# An antibody Fv against a bacterial DUF2442 protein

The surface this antibody covers on a bacterial DUF2442 domain-containing protein is a patch of strands and loops, edged by helical residues, where aromatic rings lie beside acidic side chains. All structures and binding effects here are predictions from evaluating computer-built interfaces, not measurements.

The target: MEKVIKVVPKEDFRLLITFNTGETKLFDARSYLEKGVFTKLKQPELFRQAYVAFDTVCWPGELDIAPETLYDASVPLSVCEDPPEYKSG

The starting Fv: VH: QITLKESGPTLVKPTQTLTLTCTFSGFSSSTGPGFASWIRQPPGKALEWLASISRSGSKRNNPSLKSRLTVTKDTSKNQVVLTMTNMDPVDTATYYCARELHFPGSNGRLDIWGQGTLVTVSS VL: DIQMTQSPSSLSTSVGDRVTITCRASQDIDDKLAWYQQKPGKAPKLLIYAASSLQSGVASRFSGSGSGTDFTFTISSLQPEDVATYFCQQDSSRERTFGQGTKLEIK

Structure prediction before any mutation:
Amino acid sequence: MEKVIKVVPKEDFRLLITFNTGETKLFDARSYLEKGVFTKLKQPELFRQAYVAFDTVCWPGELDIAPETLYDASVPLSVCEDPPEYKSG
Amino acid sequence: QITLKESGPTLVKPTQTLTLTCTFSGFSSSTGPGFASWIRQPPGKALEWLASISRSGSKRNNPSLKSRLTVTKDTSKNQVVLTMTNMDPVDTATYYCARELHFPGSNGRLDIWGQGTLVTVSS
Amino acid sequence: DIQMTQSPSSLSTSVGDRVTITCRASQDIDDKLAWYQQKPGKAPKLLIYAASSLQSGVASRFSGSGSGTDFTFTISSLQPEDVATYFCQQDSSRERTFGQGTKLEIK
Repeated sequence: MEKVIKVVPKEDFRLLITFNTGETKLFDARSYLEKGVFTKLKQPELFRQAYVAFDTVCWPGELDIAPETLYDASVPLSVCEDPPEYKSG
Repeated sequence: QITLKESGPTLVKPTQTLTLTCTFSGFSSSTGPGFASWIRQPPGKALEWLASISRSGSKRNNPSLKSRLTVTKDTSKNQVVLTMTNMDPVDTATYYCARELHFPGSNGRLDIWGQGTLVTVSS
Repeated sequence: DIQMTQSPSSLSTSVGDRVTITCRASQDIDDKLAWYQQKPGKAPKLLIYAASSLQSGVASRFSGSGSGTDFTFTISSLQPEDVATYFCQQDSSRERTFGQGTKLEIK
């Protein structure tokens, strides 16, 4: 079972995710931001508060995405550019 | 407003498996339940956390209870289900479900609780 | 796991009095502490989180303070409806541990 061990929020609502498999992949969250309770993440300051809990990516409150979904929908970093992180402040 | 209610048997024999259901109800429940926890309280004793489940179905169990615990979610029914195997008289307690709000650097706070259900384990 | 020690175990006082309950953690938990009220036959109700933050809808006579290992819960002026057992809970570790409770009664 794939597990998330590290997450780095990136520009344009993307996440750089390291899995317990050793893989680092880029997840595009934009399609998820249109789904019900996830629409609040369109605020970049909330999106960038992504963190690891439950072996997956969570956001403050009661939001997460399943680790299998993150793994299956992410692309290997080797086949895409690593987008810049959000600027501090 | 969101409310939680536990349901299941009130009397269980030793060695049997307990199954409890937590039903969420309230306004704007179209996306199903968020994060939830199960907690128990033996008569006259402290509360003990049992298990948690995230919105997406990711789980955490109290390691002191090992593989006795299974927590699952049925979003279509707005339900979270706890299964606890090999019940013993020391497991007699009031069982609660609660909504969990999770934040960075913390393991969550329990802001809405069900009324609880007393489960007695005896022959 | 993190042990939470409450004191006193019980307290009897008068309407209008200030009530103070303490909770000590066996290790530093920063501000990761919550206070719950449990009335007889009822579920716990969250009053305070993050050591000092008042939960929405909770009366302002309830307050909390502390950080690290020592925490205090205060009722500024005891009301009859405050008869209950009060519990602290740490949420710094995965295993979430609770204090043994303080039973509050009115003389």

Numbering runs sequentially along each chain, without an antibody scheme. Binder residues are marked heavy-chain or light-chain, and unmarked ones belong to the target.

At the start, CDR-H1 lays heavy-chain F35 against target F54, C58 and E62 through D64. CDR-H2 gathers around F54 and D64, while CDR-H3 reaches Y51 and E62. Each mutant is compared with the parent sequence, the best design so far, which carries forward unless replaced.

## CDR-H3 and target Y51

What does P to V at heavy-chain position 104 do? The modelled interaction gets much weaker. Proline rests against Y51, whereas the mutant cannot be placed reliably on the target. Proline's restraint on the backbone may help shape the loop, and valine may offer little in exchange.

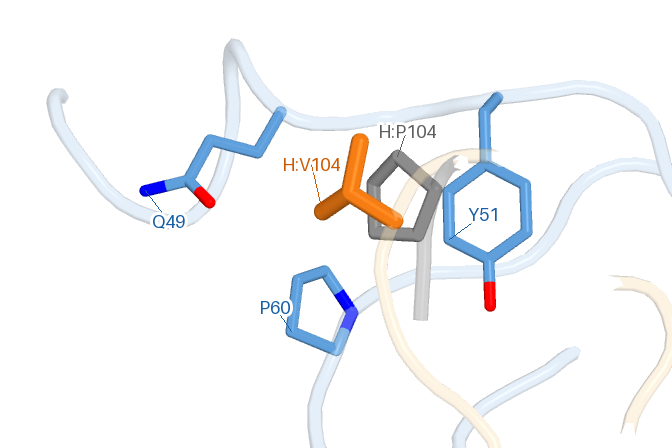
P to V at heavy-chain position 104, with the old side chain gray, the new one orange, and target Q49, Y51 and P60 blue. The close-ups each come from a single predicted structure, whose polar contacts are dashed; only those that persist from model to model count as bonds in the text.

How about F to Y at heavy-chain position 103 with P to Y at position 104? The calculation favors the pair, which enters the parent sequence. Heavy-chain Y103 keeps the backbone hydrogen bond to Y51 but leaves P60, and heavy-chain Y104 covers Q49 as well as Y51. Heavy-chain S106 gains a backbone hydrogen bond to Y51, and heavy-chain R60 a salt bridge to D55. Broader aromatic packing may help, though neither substitution can be credited alone.

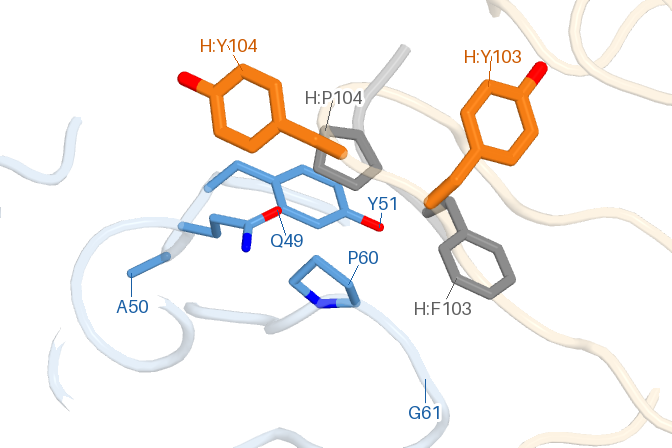
F to Y at heavy-chain position 103 and P to Y at 104, near target Q49, Y51 and P60.

## CDR-H2 and its neighbours, along target V37 and D64

What follows from S to T at heavy-chain position 56 in CDR-H2, plus S to I at position 106 in CDR-H3? This mutant is strongly disfavored by the calculation and has no dependable pose. In the parent sequence, heavy-chain S56 hydrogen bonds to D64 and the A66 backbone, while heavy-chain S106 holds Y51 through its own backbone. Branched side chains could crowd either site.

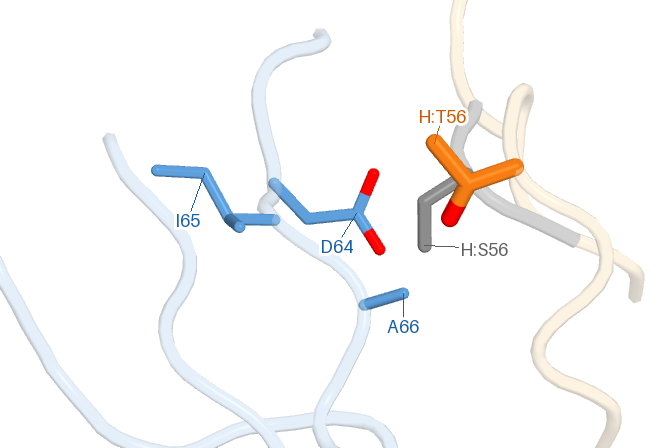
S to T at heavy-chain position 56, overlaid on the earlier pose beside target D64, I65 and A66.

How does R to F at heavy-chain position 55 fare? The modelled interaction weakens. Arginine touches V37 and hydrogen bonds to the E62 backbone. Phenylalanine lies against V37, F38 and L63 and retains the backbone bond to D64, but loses the one to E62. Although heavy-chain H102 gains a bond to E62, heavy-chain R60 loses its salt bridge. Added hydrophobic contact apparently fails to repay the polar losses.

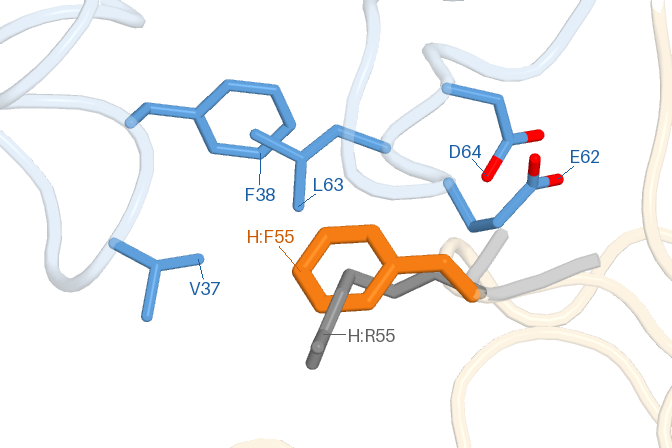
R to F at heavy-chain position 55, among target V37, F38, E62, L63 and D64.

And R to L at the same heavy-chain position? Here the modelled interaction gets far weaker. Leucine only grazes V37 and D64, with both hydrogen bonds gone, and heavy-chain R60 again releases D55. It seems to supply neither arginine's polar reach nor phenylalanine's broad face.

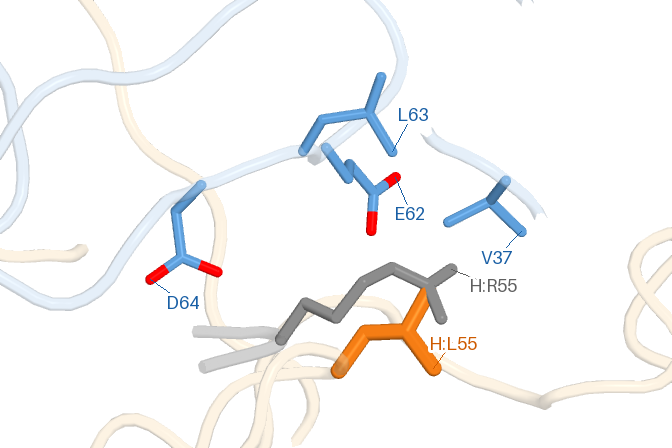
R to L at heavy-chain position 55, with target V37, E62, L63 and D64.

## The loops around target F54 and E62

What happens with S to R at heavy-chain position 58 in CDR-H2 and L to T at position 101 in CDR-H3? The calculation disfavors them heavily. The serine sits against F54 and the leucine against G61 and E62, but the mutant's placement is uncertain. Arginine may be too long, or threonine may cover too little.

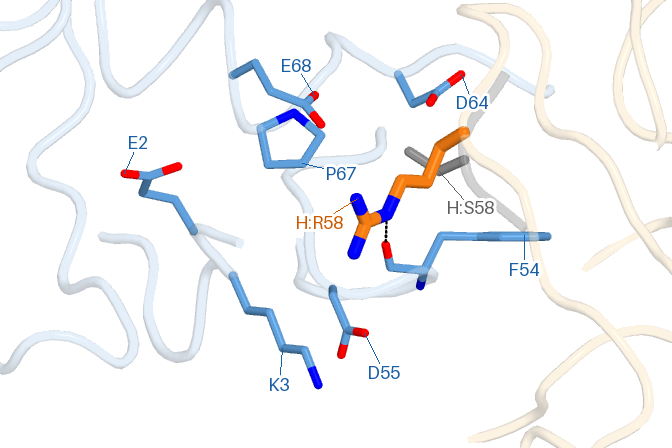
S to R at heavy-chain position 58, with target residues including F54, D55, D64 and P67.

What about G to Y at heavy-chain position 34 in CDR-H1, with Y to N at position 103 in CDR-H3? The modelled interaction weakens sharply, and no trustworthy arrangement emerges. The glycine just brushes E62, while the parent's tyrosine makes a backbone bond to Y51. Adding a ring to one loop or removing one from the other could disturb their shapes.

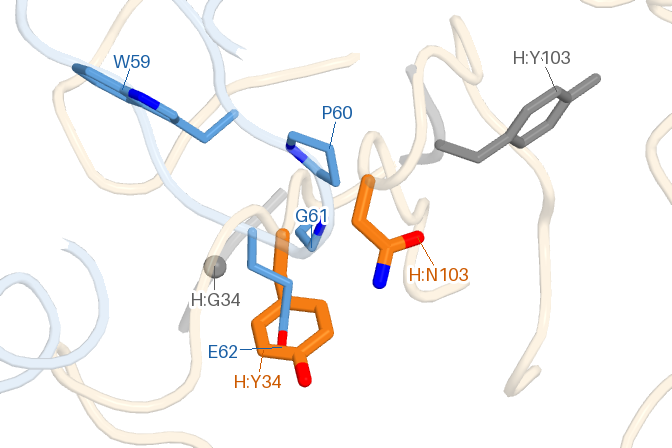
G to Y at heavy-chain position 34 and Y to N at 103, overlaid on the earlier pose near target W59 through E62.

How does S to F at heavy-chain position 58 perform alone? It is strongly disfavored by the calculation. Serine's contact with F54 gives way to an unresolved binding mode. Aromatic rings often pair well, but this CDR-H2 site may lack the room.

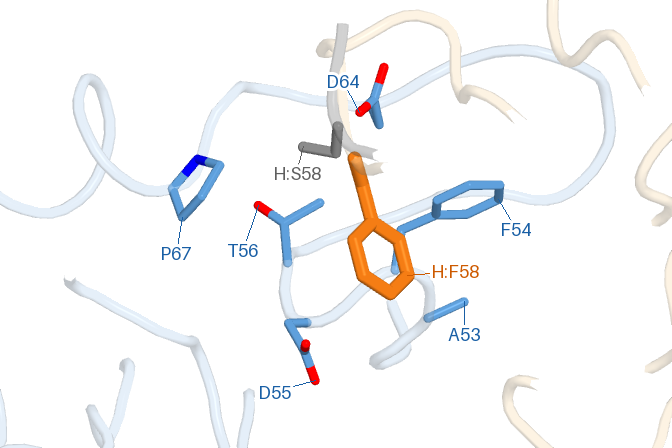
S to F at heavy-chain position 58, overlaid on the earlier pose near target F54, T56 and P67.

What comes of S to R at heavy-chain position 54 in CDR-H2 and R to Y at light-chain position 94 in CDR-L3? The modelled interaction is much weaker, with no reliable pose. The serine touches F54 and hydrogen bonds to D64, and light-chain R94 forms a salt bridge with D55. Crowding at the first site and lost charge at the second are both plausible causes.

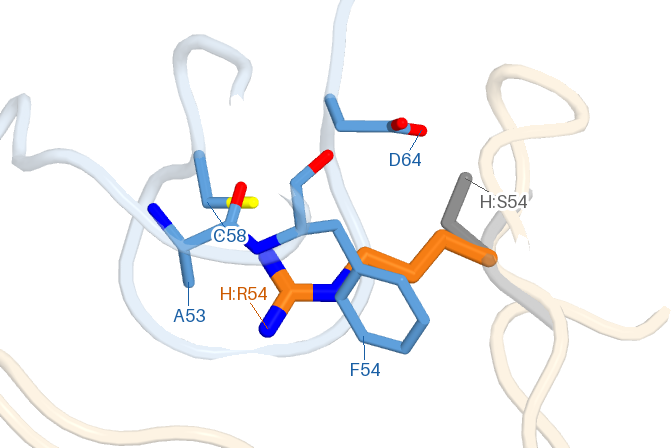
S to R at heavy-chain position 54, overlaid on the earlier pose beside target A53, F54, C58 and D64.

## CDR-H3 between target Y51 and G61

What is the effect of E to L at heavy-chain position 100 with S to D at position 106? The calculation disfavors this mutant by a wide margin and cannot place it with confidence. The glutamate only skims F54, G61 and E62, and the serine bonds to Y51 through its backbone, so direct contacts explain little.

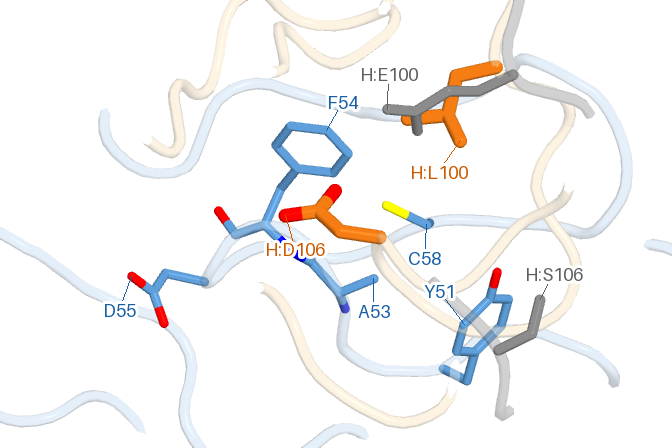
E to L at heavy-chain position 100 and S to D at 106, overlaid on the earlier pose near target Y51, F54 and D55.

Where does H to T at heavy-chain position 102 lead? To a weaker modelled interaction. Threonine preserves the hydrogen bond to Y51 and touches A53, but gives up histidine's contact with F54 and its backbone bond to G61. Heavy-chain Y103 and S106 also lose their bonds to Y51, suggesting that the ring helps position the loop.

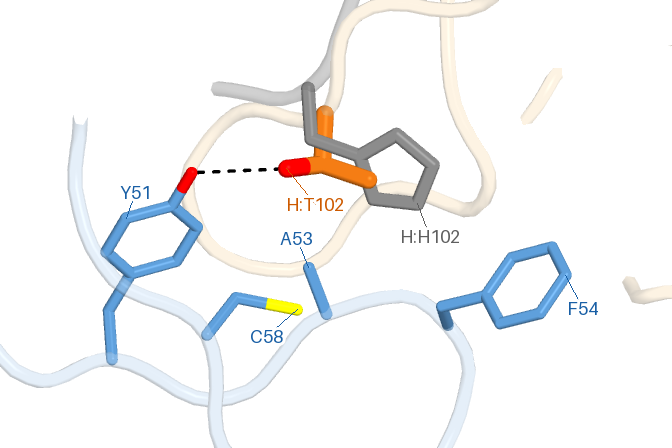
H to T at heavy-chain position 102, with the old binder overlaid on the new pose near target Y51, A53 and F54.

And Y to W at heavy-chain position 103? The modelled interaction gets far weaker. Tyrosine's backbone bond to Y51 dwindles to a glancing contact, and heavy-chain L101 and H102 lose their hold on G61. The larger ring system may shift this stretch of the loop.

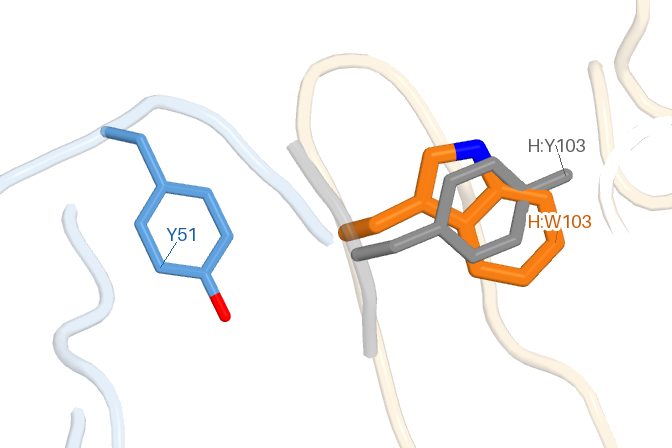
Y to W at heavy-chain position 103, with the old binder overlaid on the new pose beside target Y51.

## CDR-H2 and CDR-H3 around target F54

What does R to N at heavy-chain position 60, in CDR-H2, bring? The modelled interaction gets stronger, and this mutant becomes the parent sequence. Asparagine still touches F54 but drops the salt bridge to D55. Heavy-chain F35 gains a backbone bond to E62, and heavy-chain H102 settles against Y51 while losing its bond to G61. Since light-chain R94 also pairs with D55, a second arginine may be dispensable.

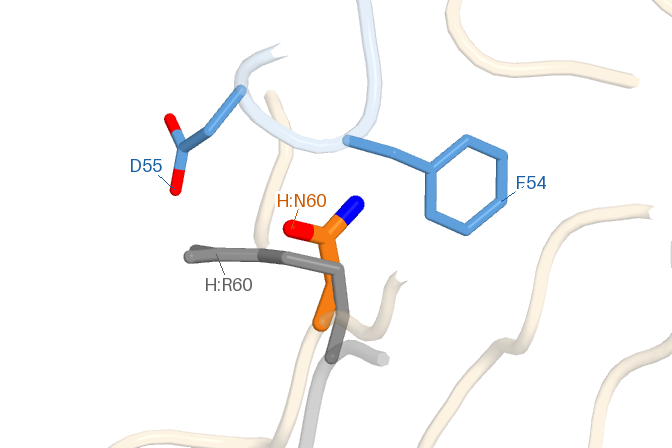
R to N at heavy-chain position 60, next to target F54 and D55.

How does S to G at heavy-chain position 56 turn out? The calculation strongly disfavors it. Glycine keeps the backbone bond to D64 but loses the hydroxyl's bond and the packing against D64 and A66. Heavy-chain F35 also leaves C58 and L63. Despite new CDR-H3 contacts with V52 and A53, the serine appears hard to spare.

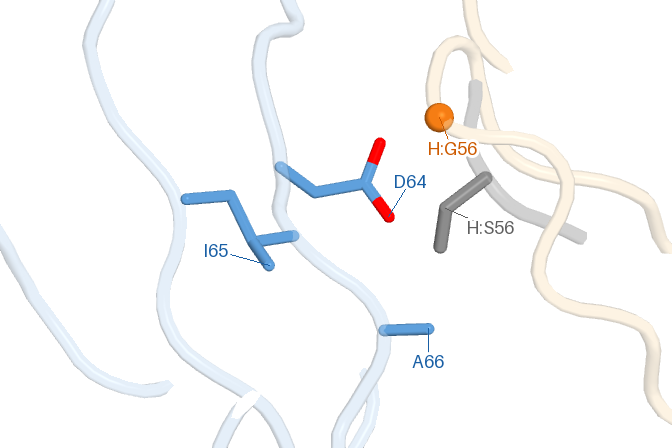
S to G at heavy-chain position 56, alongside target D64, I65 and A66.

What of I to Y at heavy-chain position 53 with S to W at position 58, both in CDR-H2? The modelled interaction weakens greatly. Isoleucine hardly reaches F54, and tyrosine finds no consistent partner. Tryptophan extends serine's F54 contact to T56, A66 and P67, but heavy-chain F35 loses C58, L63 and its bond to E62. The added bulk may unseat the centre of the interface.

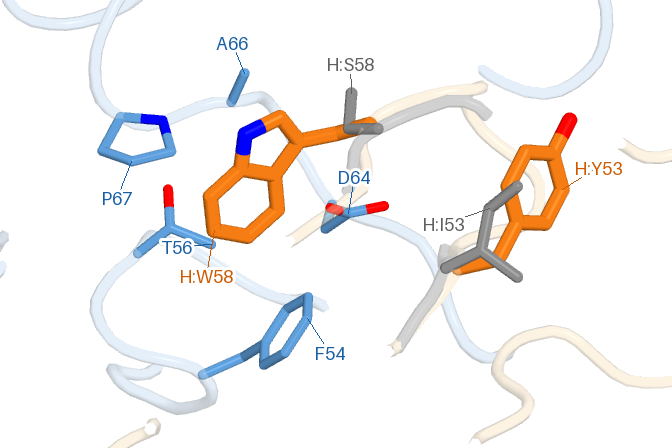
I to Y at heavy-chain position 53 and S to W at 58, with the old binder overlaid on the new pose near target F54, T56, A66 and P67.

What happens with S to R at heavy-chain position 52? It is heavily disfavored by the calculation, and its pose is uncertain. This CDR-H2 serine lies against F54, where a long, charged side chain probably cannot fit.

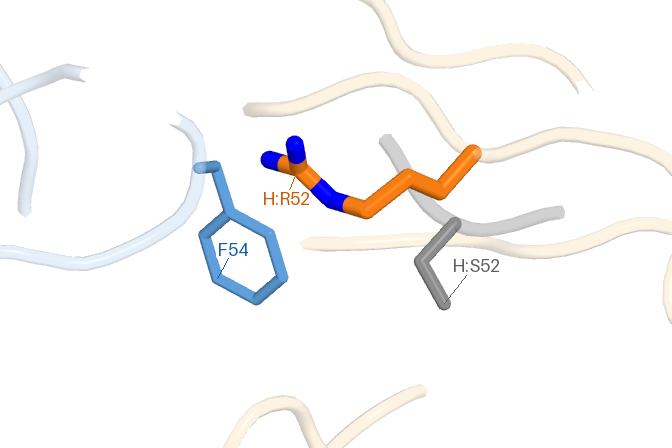
S to R at heavy-chain position 52, beside target F54.

How do S to V at heavy-chain position 54 and H to I at position 102 fare together? The modelled interaction becomes much weaker. Valine touches F54 and D64 without serine's hydrogen bond. Isoleucine spreads over Y51 and C58 through G61 and bonds to the G61 backbone, but lacks histidine's bond to Y51. Heavy-chain Y103 and Y104 also gain contacts with Y51, so the lost side-chain hydrogen bonds may outweigh considerable extra packing.

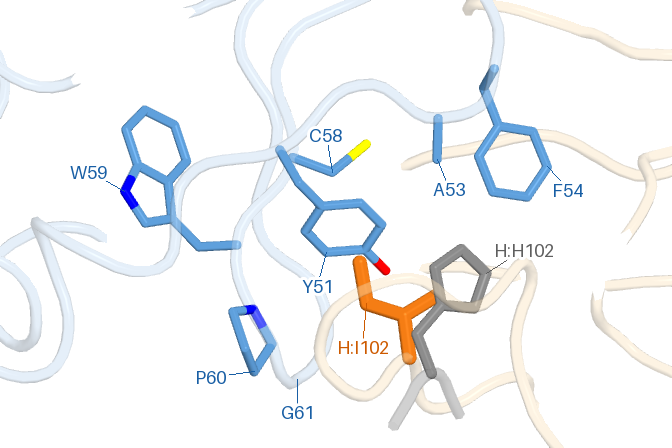
H to I at heavy-chain position 102, with target Y51, F54 and C58 through G61.

What does I to N at heavy-chain position 53 do? The calculation disfavors it strongly and yields no dependable pose. Isoleucine's faint contact with F54 does not explain this, and its hydrophobic side chain may instead support CDR-H2 from within.

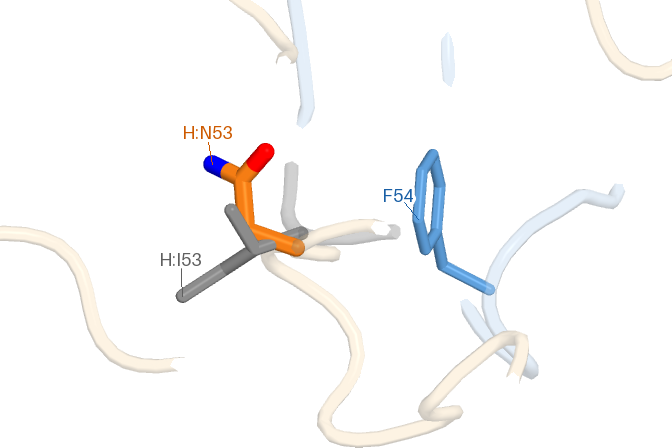
I to N at heavy-chain position 53, overlaid on the earlier pose near target F54.

## The whole interface

The best design carries heavy-chain R to N at position 60, F to Y at position 103 and P to Y at position 104. Its modelled interaction is stronger than the starting design's, and its interface is predicted with confidence.

Its sequence: VH: QITLKESGPTLVKPTQTLTLTCTFSGFSSSTGPGFASWIRQPPGKALEWLASISRSGSKNNNPSLKSRLTVTKDTSKNQVVLTMTNMDPVDTATYYCARELHYYGSNGRLDIWGQGTLVTVSS VL: DIQMTQSPSSLSTSVGDRVTITCRASQDIDDKLAWYQQKPGKAPKLLIYAASSLQSGVASRFSGSGSGTDFTFTISSLQPEDVATYFCQQDSSRERTFGQGTKLEIK

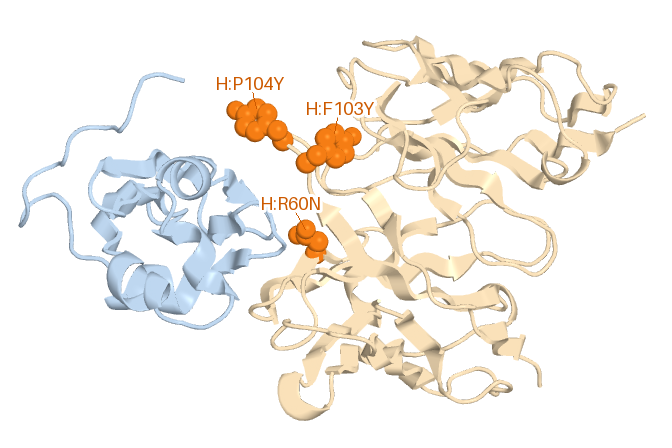
The final complex, with the target pale blue, the binder pale orange and the side chains that differ from the start as orange spheres.

The predictions favor a binder that fits closely around target F54 and offers hydrogen bonds to D64, E62 and Y51. Heavy-chain F35, never varied here, supplies a central aromatic surface. Small serines suit heavy-chain positions 52, 54, 56 and 58, with the hydroxyls at 54 and 56 meeting D64. Arginine is preferred at heavy-chain position 55, reaching V37 and the E62 backbone, and histidine at position 102, spanning Y51 and F54. Asparagine is favored over arginine at heavy-chain position 60, with light-chain R94 pairing with D55.

The tyrosines at heavy-chain positions 103 and 104 are favored as a pair, although neither makes a steady target contact in the final model. The predictions argue against bulky replacements for the serines beside F54, against trading hydrogen-bonding side chains for hydrophobic ones, and against treating a residue like heavy-chain I53 as free to change because it hardly meets the target.